The binder covers a largely hydrophobic surface on a DUF4166 domain-containing protein, formed by a helix, two short stretches of strand and a loop rich in proline and phenylalanine, with arginines along one edge. All structures and binding outcomes here are computational predictions, not experimental measurements.

Target sequence: MTSNAPLFAGYLGESYADLPPAVRDLHNVTAPSQWAGRASVTRGASRWARLIAFLFRFPPATDDIAVTVTMTPQQGGELWQRQFGAARFWSFLRVQDGQMTERFGPFTFTLGLHVADGQLHFPVQAGRVGPVPFPRFLLPVSVAREYEDAGRFHFDVALSAPITGAPMVHYRGWLAHTA

Starting binder, a 74-residue minibinder: VTKEELEEGFELLLELARETGRENPELKRFVLFLFRAYVDRVEEYFYEEDEDEDDYEEAQARLAEEFAAALNER

In silico complex, binder last:
């Protein structure tokens, strides 16, 4: 019996096997690991988008930037440390009440983590700041997925404003295992 | 991030506080916690950038007073 069973494999159960090898390899987190690659970032211009980007430490817009992601198993979940150039942001993933959650500082989001068409999807279903839930008209709409292309792990995360659909942030790129 | 952009964030939070009205306590509570998160993030930003936060303290204090007043309005 291992104490380091991967969080995502445990959560997804049988559907984990439907993911392509590059996505499973990234999520086979049994010890601290590091992945690195390149990404592009676009940012929305609205006041709400800028406030959210500041609160979450999103990187500035760029066509091409170095990315490093370090994933560390910790009791109860996984710590994810992201660096896009000089911008660093951290999150902690765990299962709460049967659902995957991701915490960024005082913010916690419930993710609809699932596998479809050989891709991992994790749209935001709900969010809160401290104990207080986001009202519907302020919760960003998230379309987020991970997939394999040409043998590499890819991520594609887009947030948009509720109601108007205005873009808030879109980052996408690829990663390869480095340690 | 400029002083103007930081003040814009505070002003947006103030607008949200004014719009909650006394009959939406859940929204008021959300805006209060969002404001606290924003203030904490601003302090983090100045500490990390080794910038002189004195330039913003007076404006932030006034906006914090306005925020508290807006939450307590009828």
């Amino acid at each position: 019996m291992t104490s380091n069973a991967p969080l995502f494999a445990g959560y997804l159960g049988e559907s984990y096997a439907d993911l392509p090898p590059a996505v499973r390899d990234l999520h086979n987190v049994t010890a601290p690991s590091q992945w690195a690659g390149r990404a592009s970032v676009t940012r929305g211009a609205s006041r709400w988008a800028r406030l959210i980007a500041f609160l979450f430490r999103f990187p500035p817009a760029t066509d091409d930037i170095a990315v490093t992601v370090t994933m560390t198993p910790q009791q109860g979940g996984e710590l994810w440390q992201r660096q896009f150039g000089a911008a660093r942001f951290w999150s902690f993933l765990r299962v709460q009440d049967g659902q995957m959650t991701e915490r960024f500082g005082p913010f916690t989001f419930t993710l609809g983590l699932h596998v479809a068409d050989g891709q991992l999807h994790f749209p935001v279903q709900a969010g809160r700041v401290g104990p207080v839930p986001f009202p519907r008209f302020l919760l960003p709409v998230s379309v987020a997925r991970e997939y394999e292309d040409a043998g590499r792990f890819h991520f594609d995360v887009a947030l948009s404003a509720p109601i108007t659909g205005a873009p808030m942030v879109h980052y996408r790129g690829w990663l390869a295992h480095t340690a | 991030v400029t002083k103007e952009e930081l003040e814009e964030g505070f002003e947006l939070l103030l607008e949200l506080a004014r719009e909650t009205g006394r009959e939406n306590p859940e929204l008021k509570r959300f805006v209060l916690f969002l404001f606290r998160a924003y203030v904490d993030r601003v302090e983090e930003y100045f500490y990390e950038e080794d910038e002189d936060e004195d330039d913003y303290e007076e404006a932030q204090a006034r906006l914090a007073e306005e925020f508290a007043a807006a939450l307590n309005e009828r």

The binder's first helix lies against the target helix, placing Leu12 on target Arg47, Trp48 and Leu51. Binder Glu8 and Glu15 form salt bridges with Arg50 and Arg47. The second helix sets Phe30 among the target's nonpolar residues from Val129 to Leu138, Ala37 on Phe107, and Tyr38 and Arg41 on Phe54. Each step mutates the template, meaning the best design so far, and is compared with it.

The first step, Glu8→Asp/Leu13→Val/Ala37→Val, ranks far lower than the starting design, which remains the template. Asp8 keeps the salt bridge to target Arg50 but leaves Arg47, Val13 settles against Leu51, and Val37 reaches Pro106 as well as Phe107. Meanwhile, binder Leu34 loses target Trp48 and Phe107. The branched valine at 37 may disturb its neighbor's packing, though the three mutations cannot be separated.

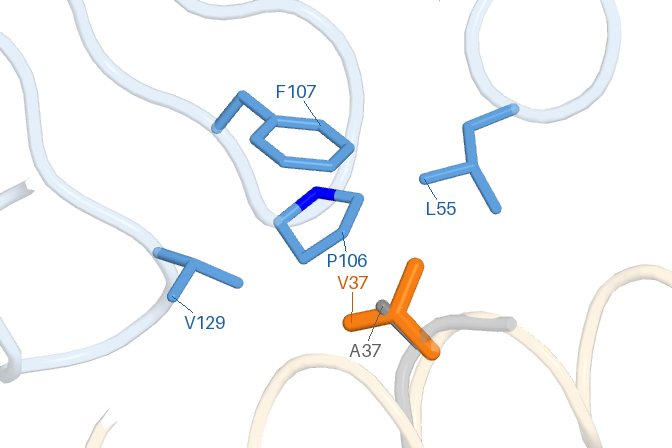
Ala37→Val near target Leu55, Pro106, Phe107 and Val129, with the old side chain gray, the new one orange and target residues blue. These views use one predicted model apiece and draw its polar contacts as dashes; some don't hold up in repeat predictions, and the text doesn't count them.

Glu8→Ala/Leu13→Trp also scores far below the starting design. The variant has no reliably modelled binding position, so only the old contacts offer clues. Alanine cannot form the salt bridge to target Arg50, and tryptophan may be too bulky where Leu13 only grazes target Leu51.

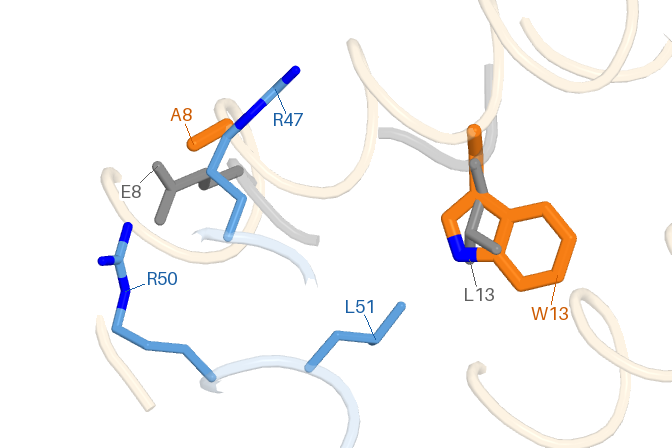
Glu8→Ala/Leu13→Trp laid onto the template's pose, beside target Arg47, Arg50 and Leu51.

Leu27→Val/Phe33→Gly is predicted to strengthen binding, and becomes the template. Val27 touches both target Pro135 and Phe137, where leucine reached only Phe137. Gly33 gives up the ring's packing on Val129, Pro131 and Val132, and only brushes Val129. Elsewhere, binder Glu19 gains a salt bridge to target Arg47, and Phe30 trades Val132 for Trp48. Less bulk may let the helix seat better against the loop, although neither mutation is tested alone.

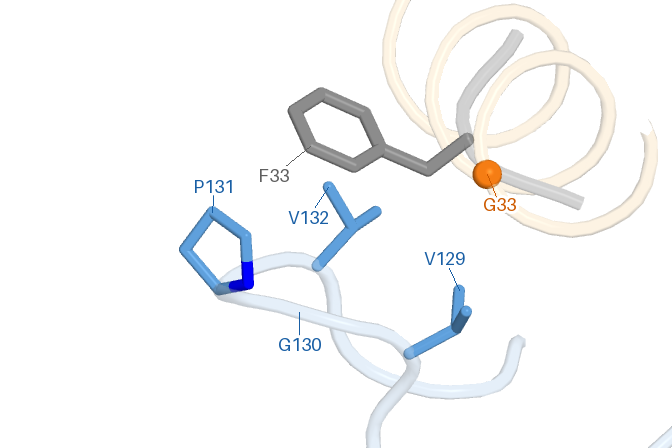
Phe33→Gly beside target Val129, Gly130, Pro131 and Val132.

With Leu13→Lys/Val27→Phe, the design ranks much lower than the new template and cannot be placed with confidence. Lysine brings a charge to a position now resting on target Leu51, and phenylalanine puts a large ring where valine fits against Pro135 and Phe137. Either could account for the drop.

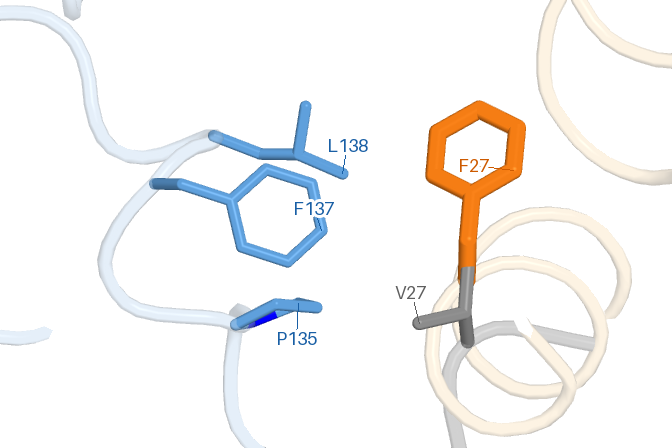
Val27→Phe beside target Pro135, Phe137 and Leu138.

Val1→Pro/Glu26→Gln/Ala37→Val is predicted to weaken binding greatly. Pro1 still lies on target Phe54, and position 26 remains marginal to Val132. Val37 adds target Leu55 and Pro106, but the recently gained contacts from binder Glu19 to Arg47 and Phe30 to Trp48 disappear. Valine at 37 now features in two large drops, perhaps because its branching close to the backbone suits this helical site poorly.

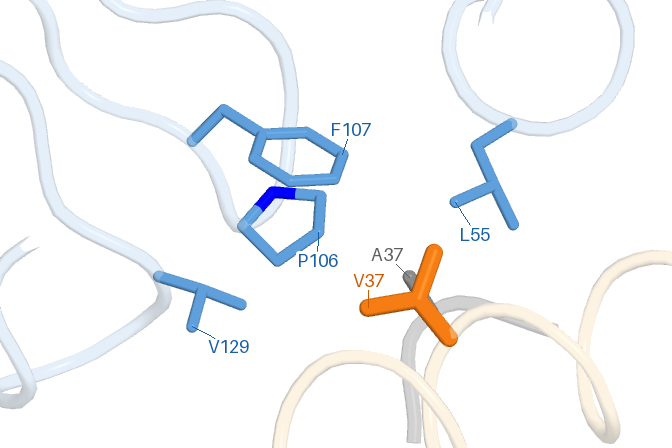
Ala37→Val with target Leu55, Pro106, Phe107 and Val129.

Next, Leu6→Val/Arg29→Ala/Glu65→Ala scores below the template. Position 6 skims target Phe54 before and after, Ala29 still meets Val132, and position 65, on the third helix, has no lasting contact with the target. These contacts do not explain the decline.

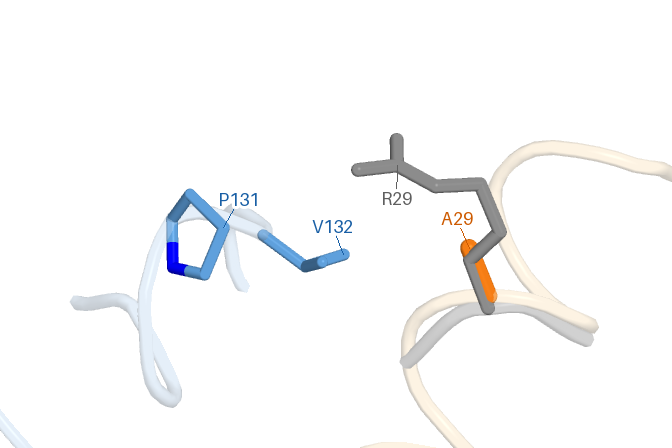
Arg29→Ala next to target Pro131 and Val132.

Ala37→Phe/Asp40→Ile/Arg41→Asp ranks far lower, with no dependable model of the complex. In the template, Arg41 hydrogen-bonds to the backbone of target Phe54 and packs against Phe54 and Arg57. Aspartate might seem a better charge partner for Arg57, but it is short and cannot donate that hydrogen bond. Phe37 may also crowd target Phe107, while Ile40 removes an acid at the fringe of Arg57 and Pro106.

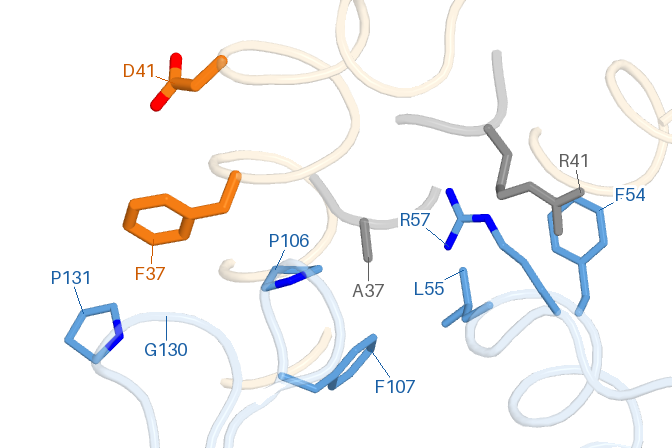
Ala37→Phe and Arg41→Asp laid onto the template's pose, near target Phe54, Leu55, Arg57, Pro106 and Phe107.

The step Leu16→Ile/Glu19→Trp/Tyr38→Phe scores below the template by a large margin. Ile16 makes firmer contact with target Trp48, and Phe38 touches Leu51 and Leu55 in addition to Phe54. Trp19, however, loses the salt bridge to Arg47 and finds no stable partner. The added nonpolar contact apparently fails to make up for losing that charge pair, the tyrosine hydroxyl, or both.

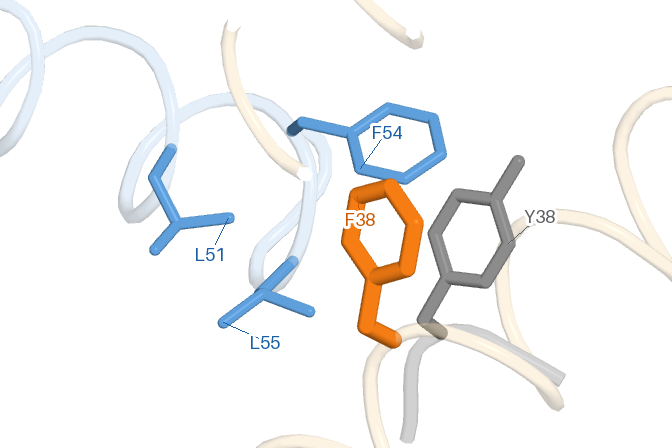
Tyr38→Phe beside target Leu51, Phe54 and Leu55.

For Leu12→Tyr/Tyr38→Ile, predicted binding weakens sharply and the binder's placement is uncertain. Leu12 normally nestles between target Leu51 and the hydrocarbon stems of Arg47 and Arg50, a space that may not suit a long, rigid ring. Isoleucine at 38 also removes the aromatic face presented to target Phe54.

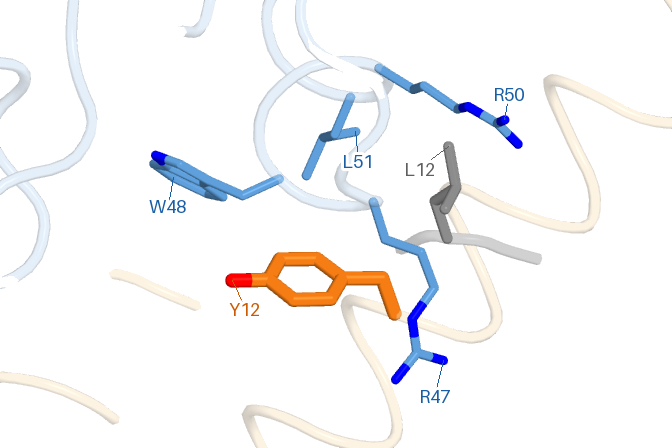
Leu12→Tyr among target Arg47, Trp48, Arg50 and Leu51.

Leu12→Tyr/Phe30→Glu likewise ranks far lower and yields no trustworthy pose. The template's Phe30 sits among target Trp48, Val129, Phe134, Pro135 and Leu138. Burying a carboxylate there should be costly, but with Tyr12 present again, the effect of Glu30 is not isolated.

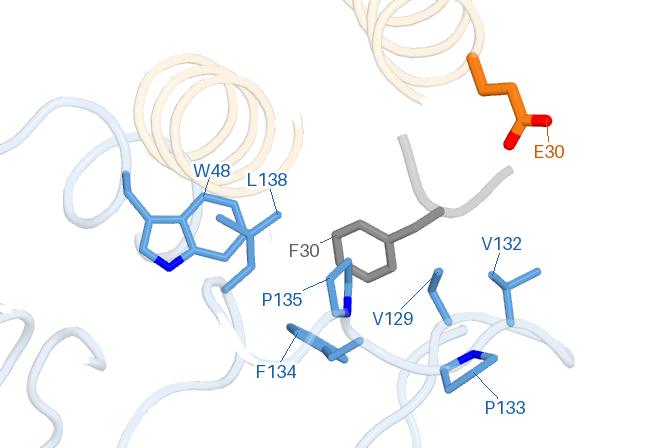
Phe30→Glu laid onto the template's pose, amid target Trp48, Val129, Phe134, Pro135 and Leu138.

Leu16→Lys/Phe30→Met scores far below the template, again without a settled binding position. Methionine is hydrophobic, but may lack the broad, flat shape that the pocket around binder position 30 needs. Lys16 simultaneously brings a positive charge to the edge of target Trp48 and Leu51, close in sequence to Arg47.

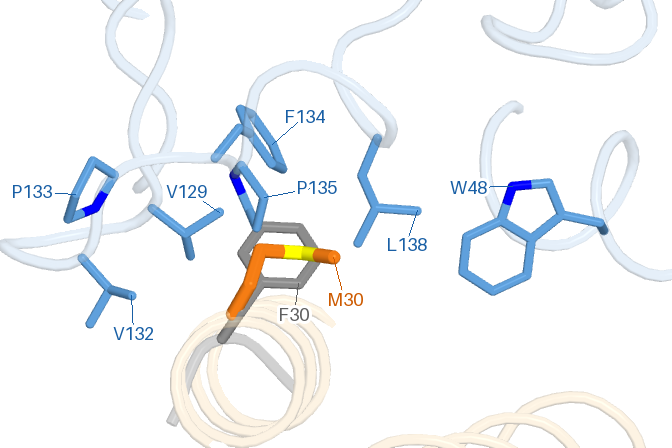
Phe30→Met amid target Trp48, Val129, Phe134, Pro135 and Leu138.

Arg29→Met/Leu34→Met ranks about level with the template, which is kept. Met29 rests on target Val132 just as arginine does, suggesting that the charge is dispensable. Met34 retains Trp48, Leu55 and Phe107 and adds Leu51, while binder Leu13 loses its contact with that same leucine. Flexible nonpolar side chains seem acceptable at both positions.

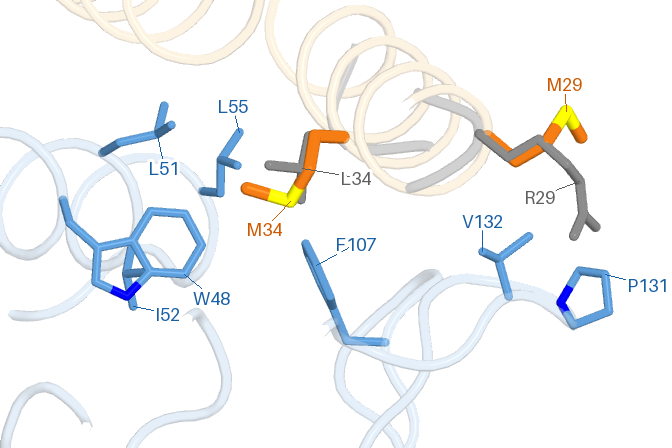
Arg29→Met and Leu34→Met with target Trp48, Leu51, Leu55, Phe107 and Val132.

Glu8→Asp/Glu19→Gln/Ala37→Leu is predicted to weaken binding. The shorter Asp8 and neutral Gln19 lose the salt bridges to target Arg50 and Arg47. Leu37 extends beyond Phe107 to Leu55, Phe56, Phe104 and Pro106, and the binder shifts. Its Glu26 gains target Val132 and Pro133, Val27 swaps Phe137 for Leu138, and Phe30 leaves Val129 and Pro135. Extra packing at 37 may therefore come at the expense of the fit along the loop.

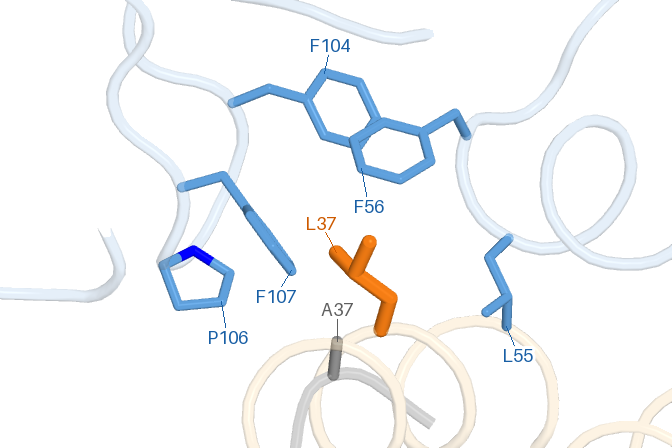
Ala37→Leu beside target Leu55, Phe56, Phe104, Pro106 and Phe107.

The chemically conservative pair Leu12→Val/Arg41→Lys ranks much lower. Val12 keeps target Arg47 and Leu51 but no longer reaches Arg50. Lys41 stays on Phe54, yet loses the backbone hydrogen bond and the packing on Arg57 while remaining near its like charge. The binder moves, and its Glu19 parts from target Arg47. This suggests that side-chain reach and hydrogen-bond geometry matter even when charge and polarity are preserved.

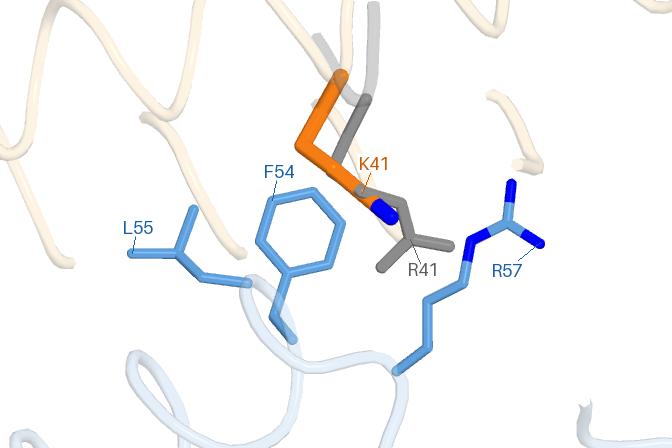
Arg41→Lys next to target Phe54, Leu55 and Arg57.

Leu12→Tyr/Leu13→Tyr/Glu15→Tyr scores far below the template, leaving the bound arrangement unresolved. Rings replace both leucines that lie on target Leu51, and Tyr15 cannot supply the salt bridge to Arg47. Crowding against the target helix and the missing charge are both plausible causes.

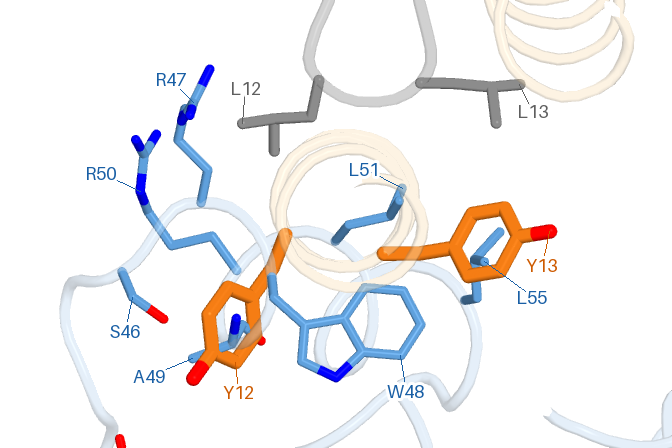
Leu12→Tyr and Leu13→Tyr laid onto the template's pose, near target Arg47, Trp48, Arg50, Leu51 and Leu55.

Val1→Met/Glu51→Lys/Asp52→Ser ranks higher and takes over as the template. Met1 packs on target Phe54, as valine did, and binder Thr20 gains a contact with Phe137. Binder positions 51 and 52 lie in a loop and make no sustained target contact before or after. The longer methionine may cover Phe54 better, or replacing two acids may ease repulsion within a very acidic loop, but the contacts do not settle the cause.

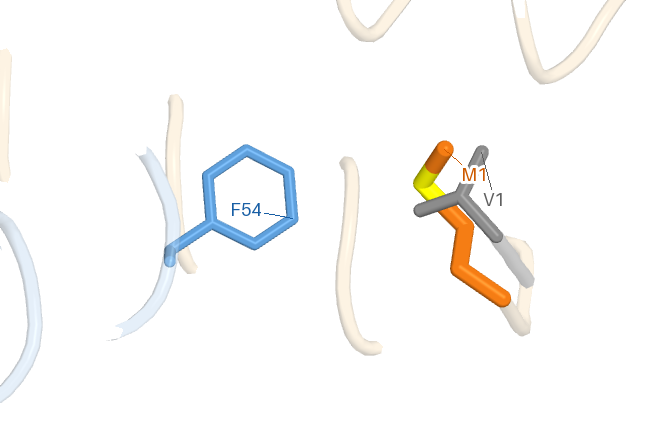
Val1→Met beside target Phe54.

Leu6→Phe/Tyr38→Asn/Glu44→Met is predicted to weaken binding substantially relative to that template, and no convincing pose emerges. Both Leu6 and Tyr38 pack on target Phe54, so enlarging one and making the other small and polar probably disrupts the fit around that ring. Met44 also gives up the salt bridge to target Arg57.

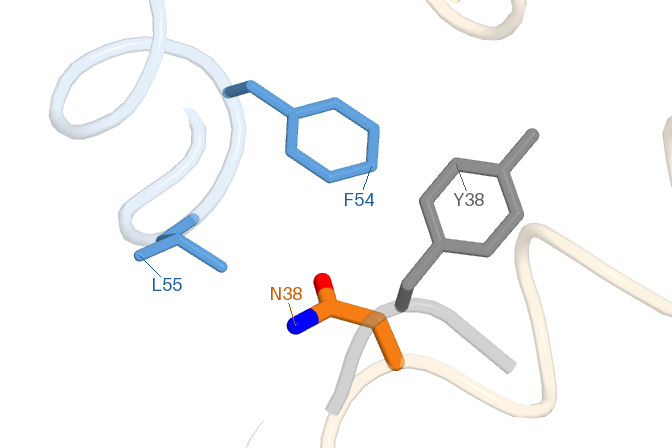
Tyr38→Asn beside target Phe54 and Leu55.

The best design overall carries Val1→Met/Leu27→Val/Phe33→Gly/Glu51→Lys/Asp52→Ser. It ranks far higher than the starting design, and its interface is predicted with confidence.

Final binder: MTKEELEEGFELLLELARETGRENPEVKRFVLGLFRAYVDRVEEYFYEEDKSEDDYEEAQARLAEEFAAALNER

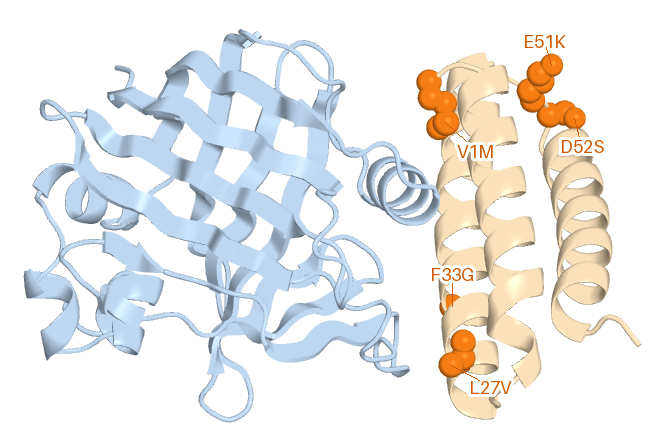
The whole final complex, with the target pale blue, the binder pale orange and side chains that differ from the start shown as orange spheres.

For this target, the predictions favor a closely fitted nonpolar core on the binder's first two helices. Binder Phe30 fills the pocket between target Trp48 and the loop, Leu12 and Leu13 cover target Leu51, and leucine or methionine at 34 spans Trp48, Leu55 and Phe107. Target Phe54 is best served by binder Tyr38, Met1 and Leu6, with Arg41 donating a hydrogen bond to its backbone. Small side chains are favored at binder positions 27 and 33, facing the loop, and at 37, facing Phe107.

Around that core, the predictions favor glutamates long enough to reach the target's arginines: binder Glu8 for Arg50, Glu15 and Glu19 for Arg47, and Glu44 for Arg57. They disfavor designs with large rings at binder positions 12, 13 or 27, anything bigger than alanine at 37, charges in the nonpolar core, or replacements for Phe30, Tyr38 or Arg41. Because every step combines mutations, these preferences for single positions are inferences. The recurring pattern is that added nonpolar contacts bring no predicted benefit when salt bridges to the target's arginines are lost along the way.